Student: The target is a bacterial GntR-type helix-turn-helix protein, or perhaps one domain of it: MKIVISANSSLAIYEQIVNQLKNAIFNHELCAGEALPSIRMLASDLEVSVITTKRAYEELEKEHLIRSVAGKGFYVCDANTDYLKEKQYRMLERKMTEILEECKKAGMEQEEILSMTEELLSDIE

The starting design is a 94-residue minibinder: SNPNGELVSLSEKIAVIENFIKENAKLLLSLDDKGRKKIAKKFVKENAAVLLAPNPSPDPDLSVLTEAEVEKAFMDLYADFAKQVRLAEEAAAQ

This is the structural model for those sequences.
Amino acid sequence: MKIVISANSSLAIYEQIVNQLKNAIFNHELCAGEALPSIRMLASDLEVSVITTKRAYEELEKEHLIRSVAGKGFYVCDANTDYLKEKQYRMLERKMTEILEECKKAGMEQEEILSMTEELLSDIE
Amino acid sequence: SNPNGELVSLSEKIAVIENFIKENAKLLLSLDDKGRKKIAKKFVKENAAVLLAPNPSPDPDLSVLTEAEVEKAFMDLYADFAKQVRLAEEAAAQ
Repeated sequence: MKIVISANSSLAIYEQIVNQLKNAIFNHELCAGEALPSIRMLASDLEVSVITTKRAYEELEKEHLIRSVAGKGFYVCDANTDYLKEKQYRMLERKMTEILEECKKAGMEQEEILSMTEELLSDIE
Repeated sequence: SNPNGELVSLSEKIAVIENFIKENAKLLLSLDDKGRKKIAKKFVKENAAVLLAPNPSPDPDLSVLTEAEVEKAFMDLYADFAKQVRLAEEAAAQ
């Protein structure tokens, strides 16, 4: 899994880390029971402070997506499948809204957006 | 820090840094990165009793932080603060 910190994002640095780790969990790039990198290792890899990385892990733990195991580090939780699906849906809904807003700013009409979406969906199949 | 000294959580350290940034926002926003790093170094040294105090368990990687690590945190938190100010100014100008 690769995390990229962007100065152009409207999100704080720790929020970008949180969201990208959430995506990795939701997309099964990080599986239940899998170990996350240590806070110092991830901070070094991302060139951010250990405090920023700790803040990100604390947010994920608060949301029950990861857990601390004494003496071993942080691991992906065995979260309830319905809970994970709901969180993933909310995140996808937010992304879709952002894309649709950009399409409208570009002058696309509703029918054009729907037609493009339908074509894209058929290609993914 | 001493063996029986007071422990300071990472959340408390973050709050101390964020409050300083907010209280000194006009000055910090007017400086370049070199000027801000100089202020960060001074701030960390003046507040070492809090910022460099041991972190309470159970965080295996973060029991001890160096001055350089706290200075880096200052710069990260400043970057986030400055972004919020810029976005708020852009929204107000629309």

How does it sit?

Tutor: All structures and outcomes here come from computer prediction, with nothing measured in a lab. The binder's first helix lays Leu10 and Ile14 against target Ile51, and a loop carrying Leu62 passes target Ile39 and Arg40. Along its third helix, Glu69 pairs with target Arg40, Asp76 hydrogen-bonds to target Ser49 and Thr52, and Asp80 and Lys83 reach the backbone near the target's N-terminus.

Student: In the first trial, does p.Lys83His outperform the parent sequence, our best design so far?

Tutor: No, it is predicted to underperform. Binder Lys83 hydrogen-bonds to the backbone of target Ser9 and Leu11. Histidine reaches Ser9 and Ser10 instead, and binder Leu87 loses its contact. Lysine's length and charge probably suit this loop better.

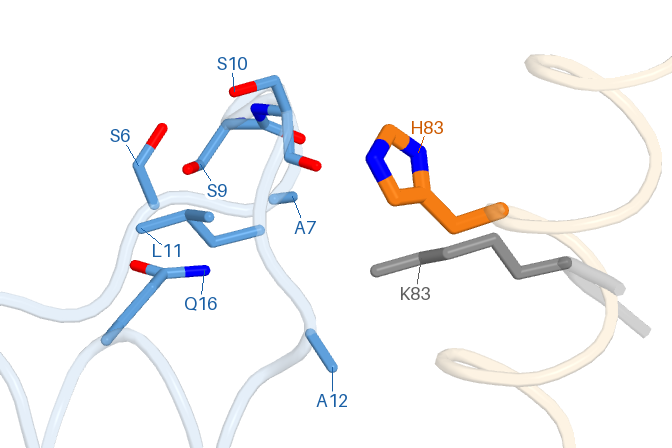
The replacement p.Lys83His near target Ser9, Ser10 and Leu11, with the old side chain gray, the new one orange and target residues blue. Each close-up shows one of several predicted models, with close polar atoms joined by dashes; the description keeps to bonds found in a majority of the models.

Student: How would you sum up p.Lys72Asn + p.Asp76His + p.Leu77Tyr + p.Arg86Leu?

Tutor: A steep predicted decline. These third-helix replacements leave no reliable docking arrangement. Binder Lys72 and Asp76 normally hold the target's Glu47–Ser49 loop, while the other two only graze the target. Losing that hold may matter, but no single replacement can be blamed.

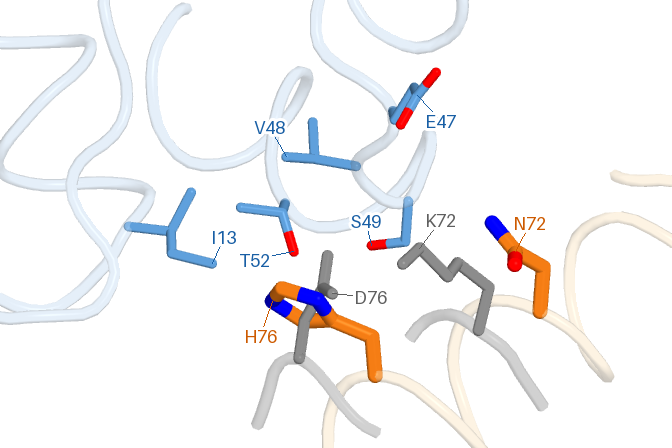
The replacements p.Asp76His and p.Lys72Asn near target Glu47, Ser49 and Thr52.

Student: Does p.Asn55Glu + p.Ser57Asp + p.Lys72Met + p.Leu87Gln make a better or a worse binder?

Tutor: A better one, by prediction. Binder loop positions 55 and 57, previously without lasting contact, both form salt bridges with target Lys54, though Asp57 also nears the like-charged target Glu58. Binder Met72 trades a hydrogen bond for packing along target Glu47–Ser49, and binder Gln87 bonds to target Ser10's backbone. This trial cannot divide the credit, and all four enter the parent sequence.

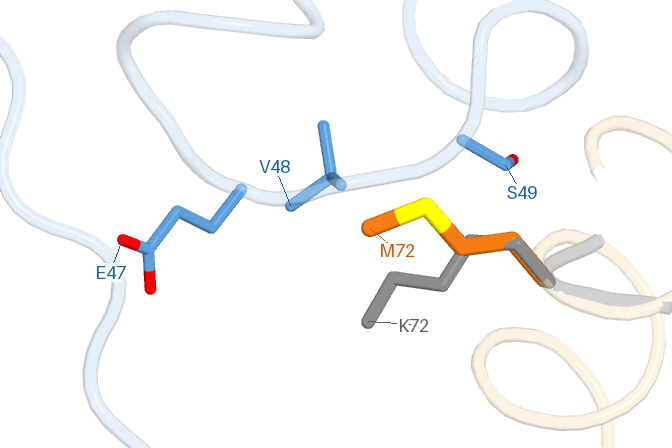
The replacement p.Lys72Met beside target Glu47, Val48 and Ser49.

Student: How would p.Val64Glu change engagement with the target?

Tutor: Predicted engagement is about unchanged, so valine stays. This binder loop position goes from grazing target Arg40 to bonding with it through the backbone, which needs no particular side chain. Binder Asp59 meanwhile takes over Asp57's pairing with target Lys54.

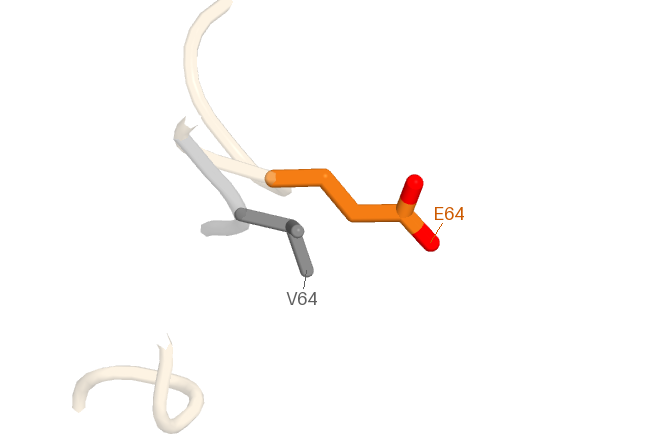
The replacement p.Val64Glu, with no target residue close enough to be drawn.

Student: Is p.Leu77Met + p.Ala79Val + p.Asp80His + p.Lys83Gln harmful or helpful?

Tutor: Very harmful, the predictions suggest. On the third helix, binder Met77 and Val79 only brush the target. Binder position 80 shifts its backbone partner from target Ile13 to Ala12, and position 83 leaves target Ser9 and Leu11 for Asn8. Disturbing these bonds is a plausible cause, though the effects cannot be separated.

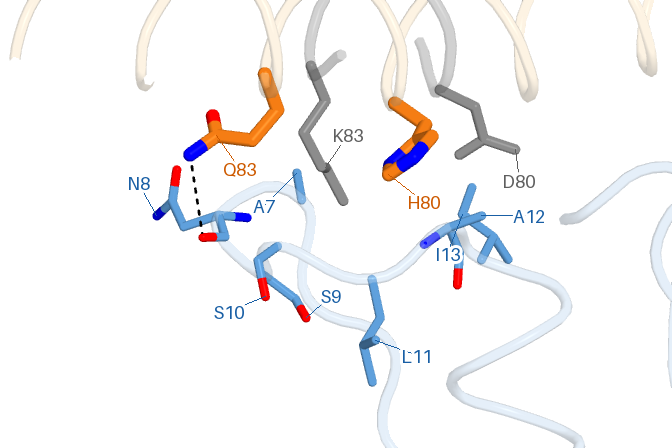
The replacements p.Lys83Gln and p.Asp80His along target Ala7 to Ile13.

Student: Does p.Ile14Leu + p.Leu62Pro + p.Leu65Ala + p.Gln87Glu beat the parent sequence?

Tutor: No, its predicted binding is weaker. Binder Leu14 loses target Ile51, Pro62 lets go of target Ile39 and Arg40, and Ala65 gives up most of the packing on target Val50 and Ile51. Binder Glu87 also drops the bond to target Ser10. Thinner hydrophobic coverage may explain the combined loss.

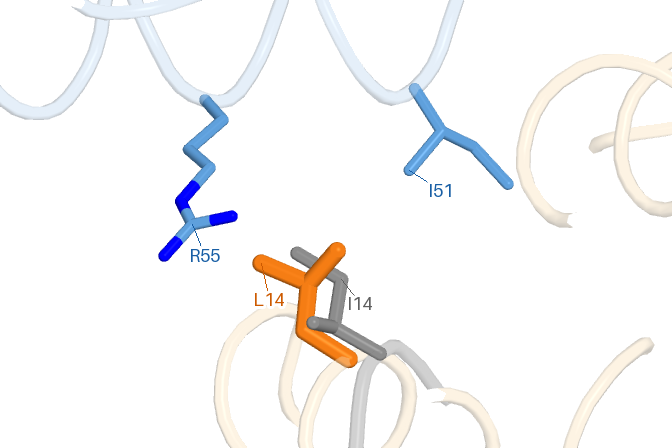
The replacement p.Ile14Leu near target Ile51 and Arg55.

Student: What follows for binding from p.Leu10Ile?

Tutor: Little, as modelled, so leucine stays. Binder Leu10 rests on target Ile51, Lys54, Arg55 and Glu58. Isoleucine keeps only Ile51 and Lys54, which appears sufficient for a similarly sized aliphatic side chain.

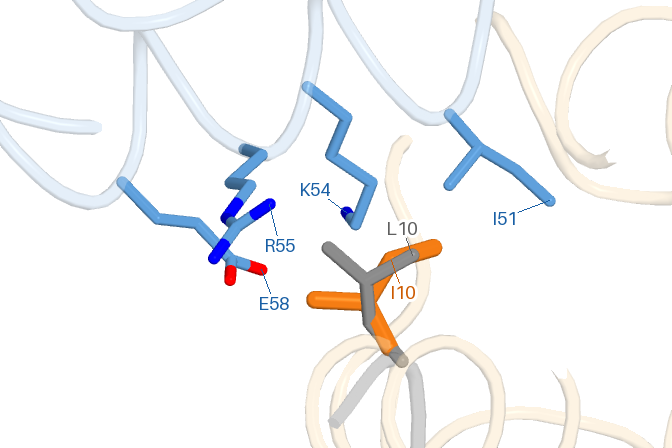
The replacement p.Leu10Ile facing target Ile51, Lys54, Arg55 and Glu58.

Student: Is the binder better or worse with p.Asp80Phe?

Tutor: Much worse, in the prediction. Phenylalanine still touches target Ala12 but loses the hydrogen bond to target Ile13's backbone. An exposed backbone amide likely needs an acceptor, which aspartate offers and this ring cannot.

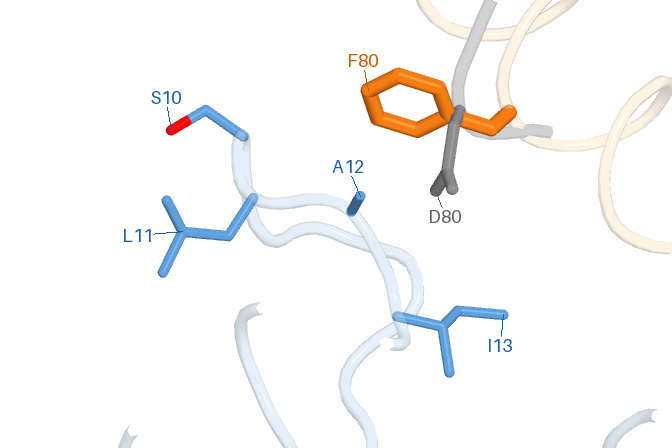
The replacement p.Asp80Phe beside target Ala12 and Ile13.

Student: What does p.Ala73Glu do to engagement?

Tutor: It is expected to weaken it greatly. Binder Ala73, on the third helix, sits against target Ile51. Glutamate adds hydrogen bonds to target Ser49 and Thr52, but salt bridges elsewhere disappear. It probably crowds a charge into a tight spot whose polar groups binder Asp76 already serves.

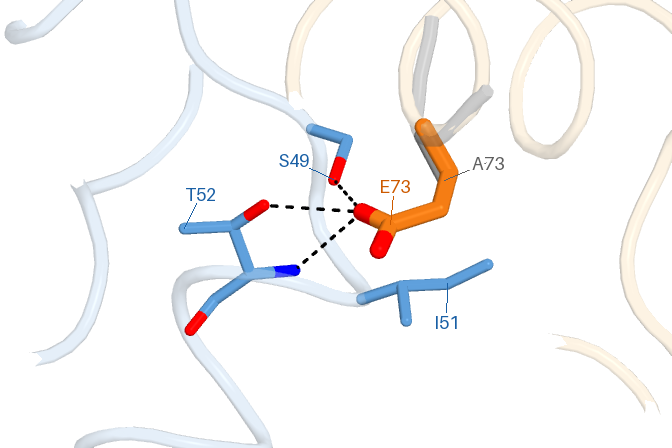
The replacement p.Ala73Glu near target Ser49, Ile51 and Thr52.

Student: Does p.Leu62Phe help or harm?

Tutor: It harms predicted binding severely. Leucine in this binder loop packs against target Ile39 and Arg40, whereas phenylalanine only skims the area. Neighbouring binder Asp61 also loses its salt bridge to Arg40. The rigid ring seems to fit poorly.

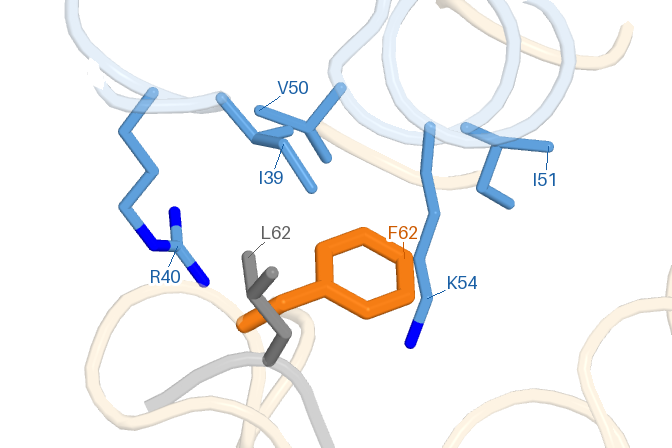
The replacement p.Leu62Phe among target Ile39, Arg40, Val50 and Lys54.

Student: Would it be fair to say p.Glu18Phe outperforms the parent sequence?

Tutor: No, it is predicted to fall short. Binder Glu18, on the first helix, forms a salt bridge with target Arg55, while phenylalanine finds no lasting partner. The lost charge pair is the likely cost.

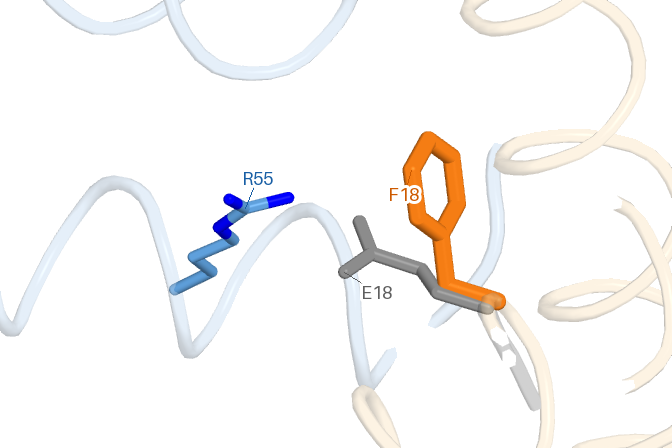
The replacement p.Glu18Phe near target Arg55.

Student: Briefly, what is the consequence of p.Asp76Trp?

Tutor: A large computed decline. Binder Asp76 touches target Ile13 and hydrogen-bonds to target Thr52 and to Ser49's side chain and backbone. With tryptophan, the binder has no trustworthy placement. A bulky ring presumably neither fits nor replaces those bonds, consistent with the earlier combination containing histidine here.

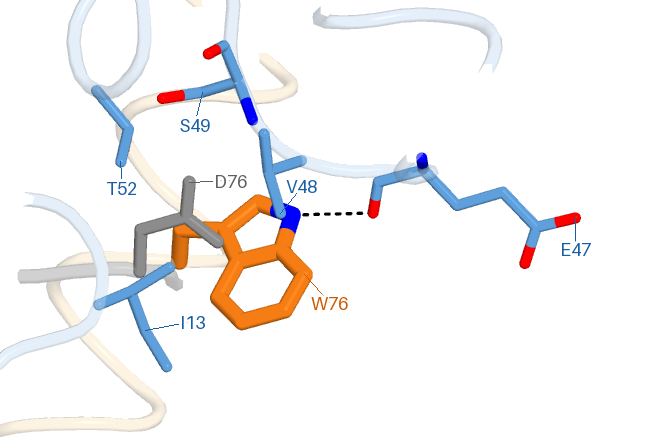
The replacement p.Asp76Trp near target Ile13, Ser49 and Thr52.

Student: Does p.Glu55Gln leave us with a better or a worse binder?

Tutor: A worse one, as predicted binding goes. Binder Glu55 pairs with target Lys54, but glutamine, similar in shape and uncharged, makes no sustained contact. This suggests the charge itself contributes.

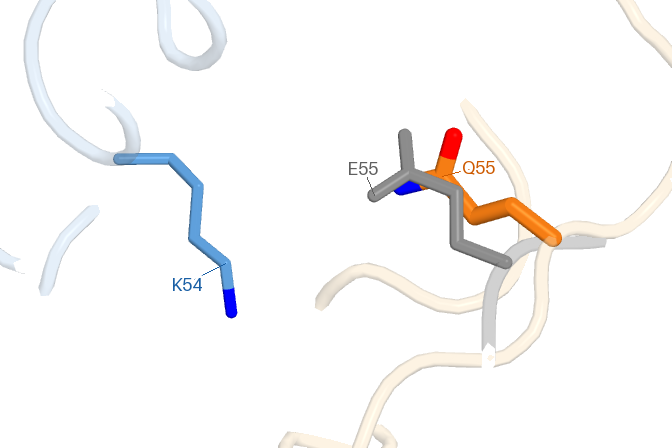
The replacement p.Glu55Gln near target Lys54.

Student: How does engagement respond to p.Leu10Arg?

Tutor: Modelled engagement weakens sharply. Arginine keeps leucine's contact with target Ile51 and gains a salt bridge to target Glu58, but puts positive charge beside target Lys54, which loses its pairing with binder Glu55. Repulsion probably outweighs the new bridge.

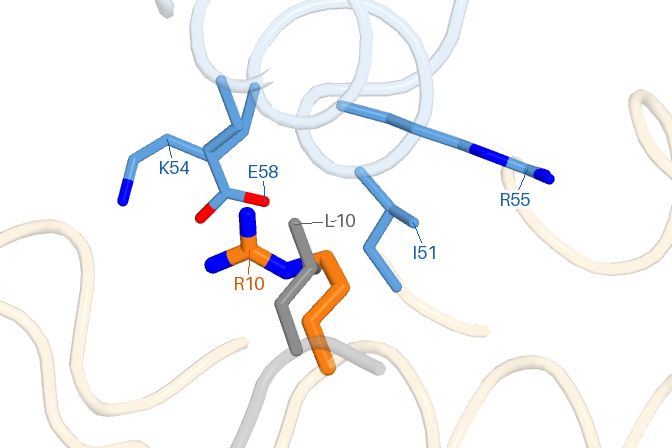
The replacement p.Leu10Arg near target Ile51, Lys54 and Glu58.

Student: Is p.Glu69Asp harmful or helpful?

Tutor: Helpful, according to the predictions, and it joins the parent sequence. Both acids pair with target Arg40 and touch target Val50, so their own contacts don't explain the gain. The shorter one may let the binder loop settle, since its Leu62 gains target Val50 and Lys54, and its Val64 backbone bonds to Arg40. The salt bridges from binder Asp57 and Asp61 vanish, so they appear dispensable.

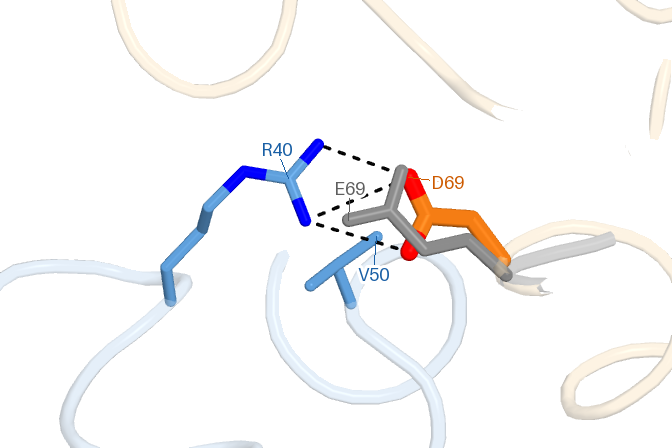
The replacement p.Glu69Asp beside target Arg40 and Val50.

Student: Does p.Ala73Asp outperform this parent sequence?

Tutor: No, it is predicted to bind far more weakly. Aspartate keeps alanine's contact with target Ile51 and adds hydrogen bonds to that residue's backbone and target Ser49, but binder Glu18 loses target Arg55. As with glutamate, added bonds apparently cannot repay crowding a charge here.

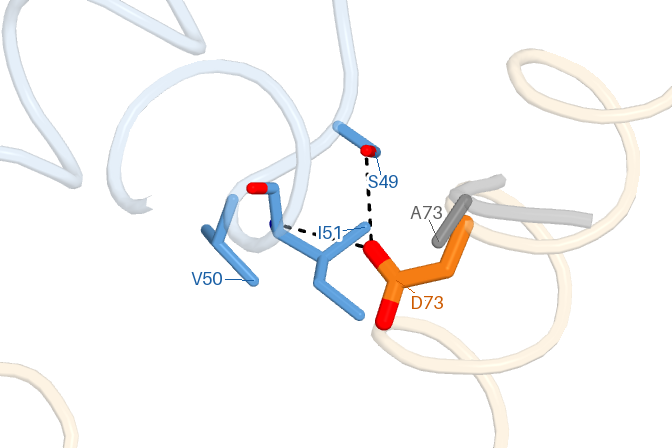
The replacement p.Ala73Asp near target Ser49, Val50 and Ile51.

Student: What is the short verdict on p.Asp69Tyr?

Tutor: A major predicted decline. Tyrosine still touches target Val50 and makes a backbone hydrogen bond with target Ser49, but the salt bridge to target Arg40 goes, as do the binder loop's Asp61 and Val64 contacts with it. An acid here probably holds that arginine in place.

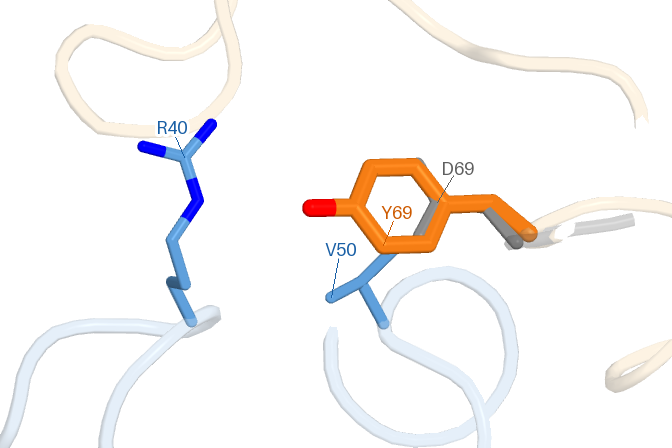
The replacement p.Asp69Tyr beside target Arg40 and Val50.

Student: Better or worse with p.Leu10Phe?

Tutor: Worse, by prediction. Phenylalanine touches the same target residues as leucine, so those contacts give no explanation. Binder Ile14 does lose target Ile51, hinting that the ring displaces the first helix.

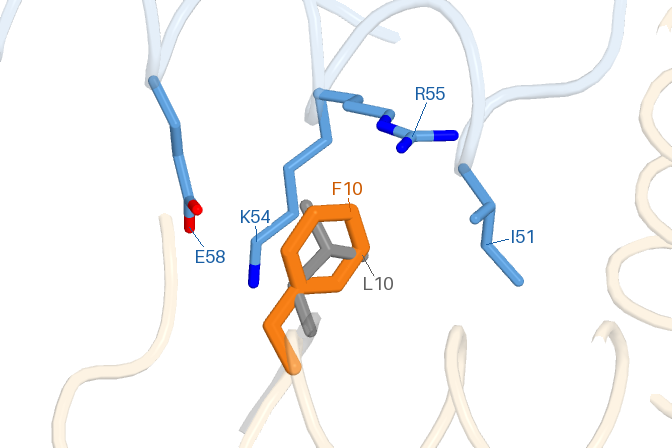
The replacement p.Leu10Phe facing target Ile51, Lys54, Arg55 and Glu58.

Student: How would p.Leu10Tyr affect engagement?

Tutor: It weakens predicted engagement. Tyrosine keeps target Ile51 and Lys54 but loses target Arg55 and Glu58, and binder Glu55 parts from Lys54. Isoleucine tolerates the same reduced packing, so ring bulk is the likelier problem.

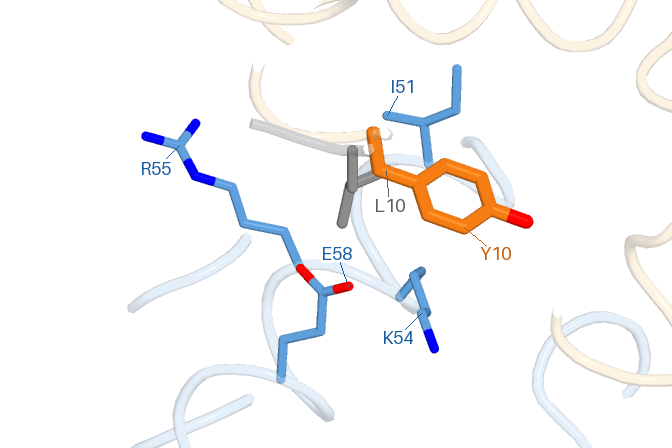
The replacement p.Leu10Tyr facing target Ile51, Lys54, Arg55 and Glu58.

Student: Which design is best overall?

Tutor: The one carrying p.Asn55Glu + p.Ser57Asp + p.Glu69Asp + p.Lys72Met + p.Leu87Gln. Its interface is confidently modelled, and its predicted binding is far better than the starting design's.

Its sequence is: SNPNGELVSLSEKIAVIENFIKENAKLLLSLDDKGRKKIAKKFVKENAAVLLAPEPDPDPDLSVLTEADVEMAFMDLYADFAKQVRQAEEAAAQ

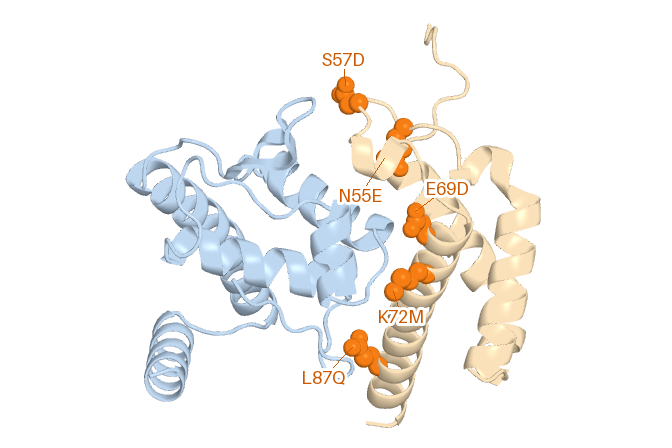
The whole final complex, with the target pale blue, the binder pale orange and side chains that differ from the start as orange spheres.

Student: What does this target want from a binder?

Tutor: The predictions favor compact hydrophobic packing surrounded by well-placed acids. For packing, that means leucine or isoleucine at binder position 10 and little Ala73 against target Ile51, with Leu62 against target Ile39 and Val50. Binder Ile14 and Met72 also pack, though neither is tested alone.

They favor binder Glu18 for target Arg55, binder Glu55 for target Lys54, and an acid at binder position 69, preferably aspartate, for target Arg40. Binder Asp76 supplies hydrogen bonds to target Ser49 and Thr52, while binder Asp80 and Lys83 hold the backbone near the target's N-terminus.

They disfavor aromatic rings at binder positions 10, 18, 62, 69, 76 and 80, histidine at 83, arginine at 10, and acids at 73. A new hydrogen bond or salt bridge is not expected to help when it disturbs the fit around it.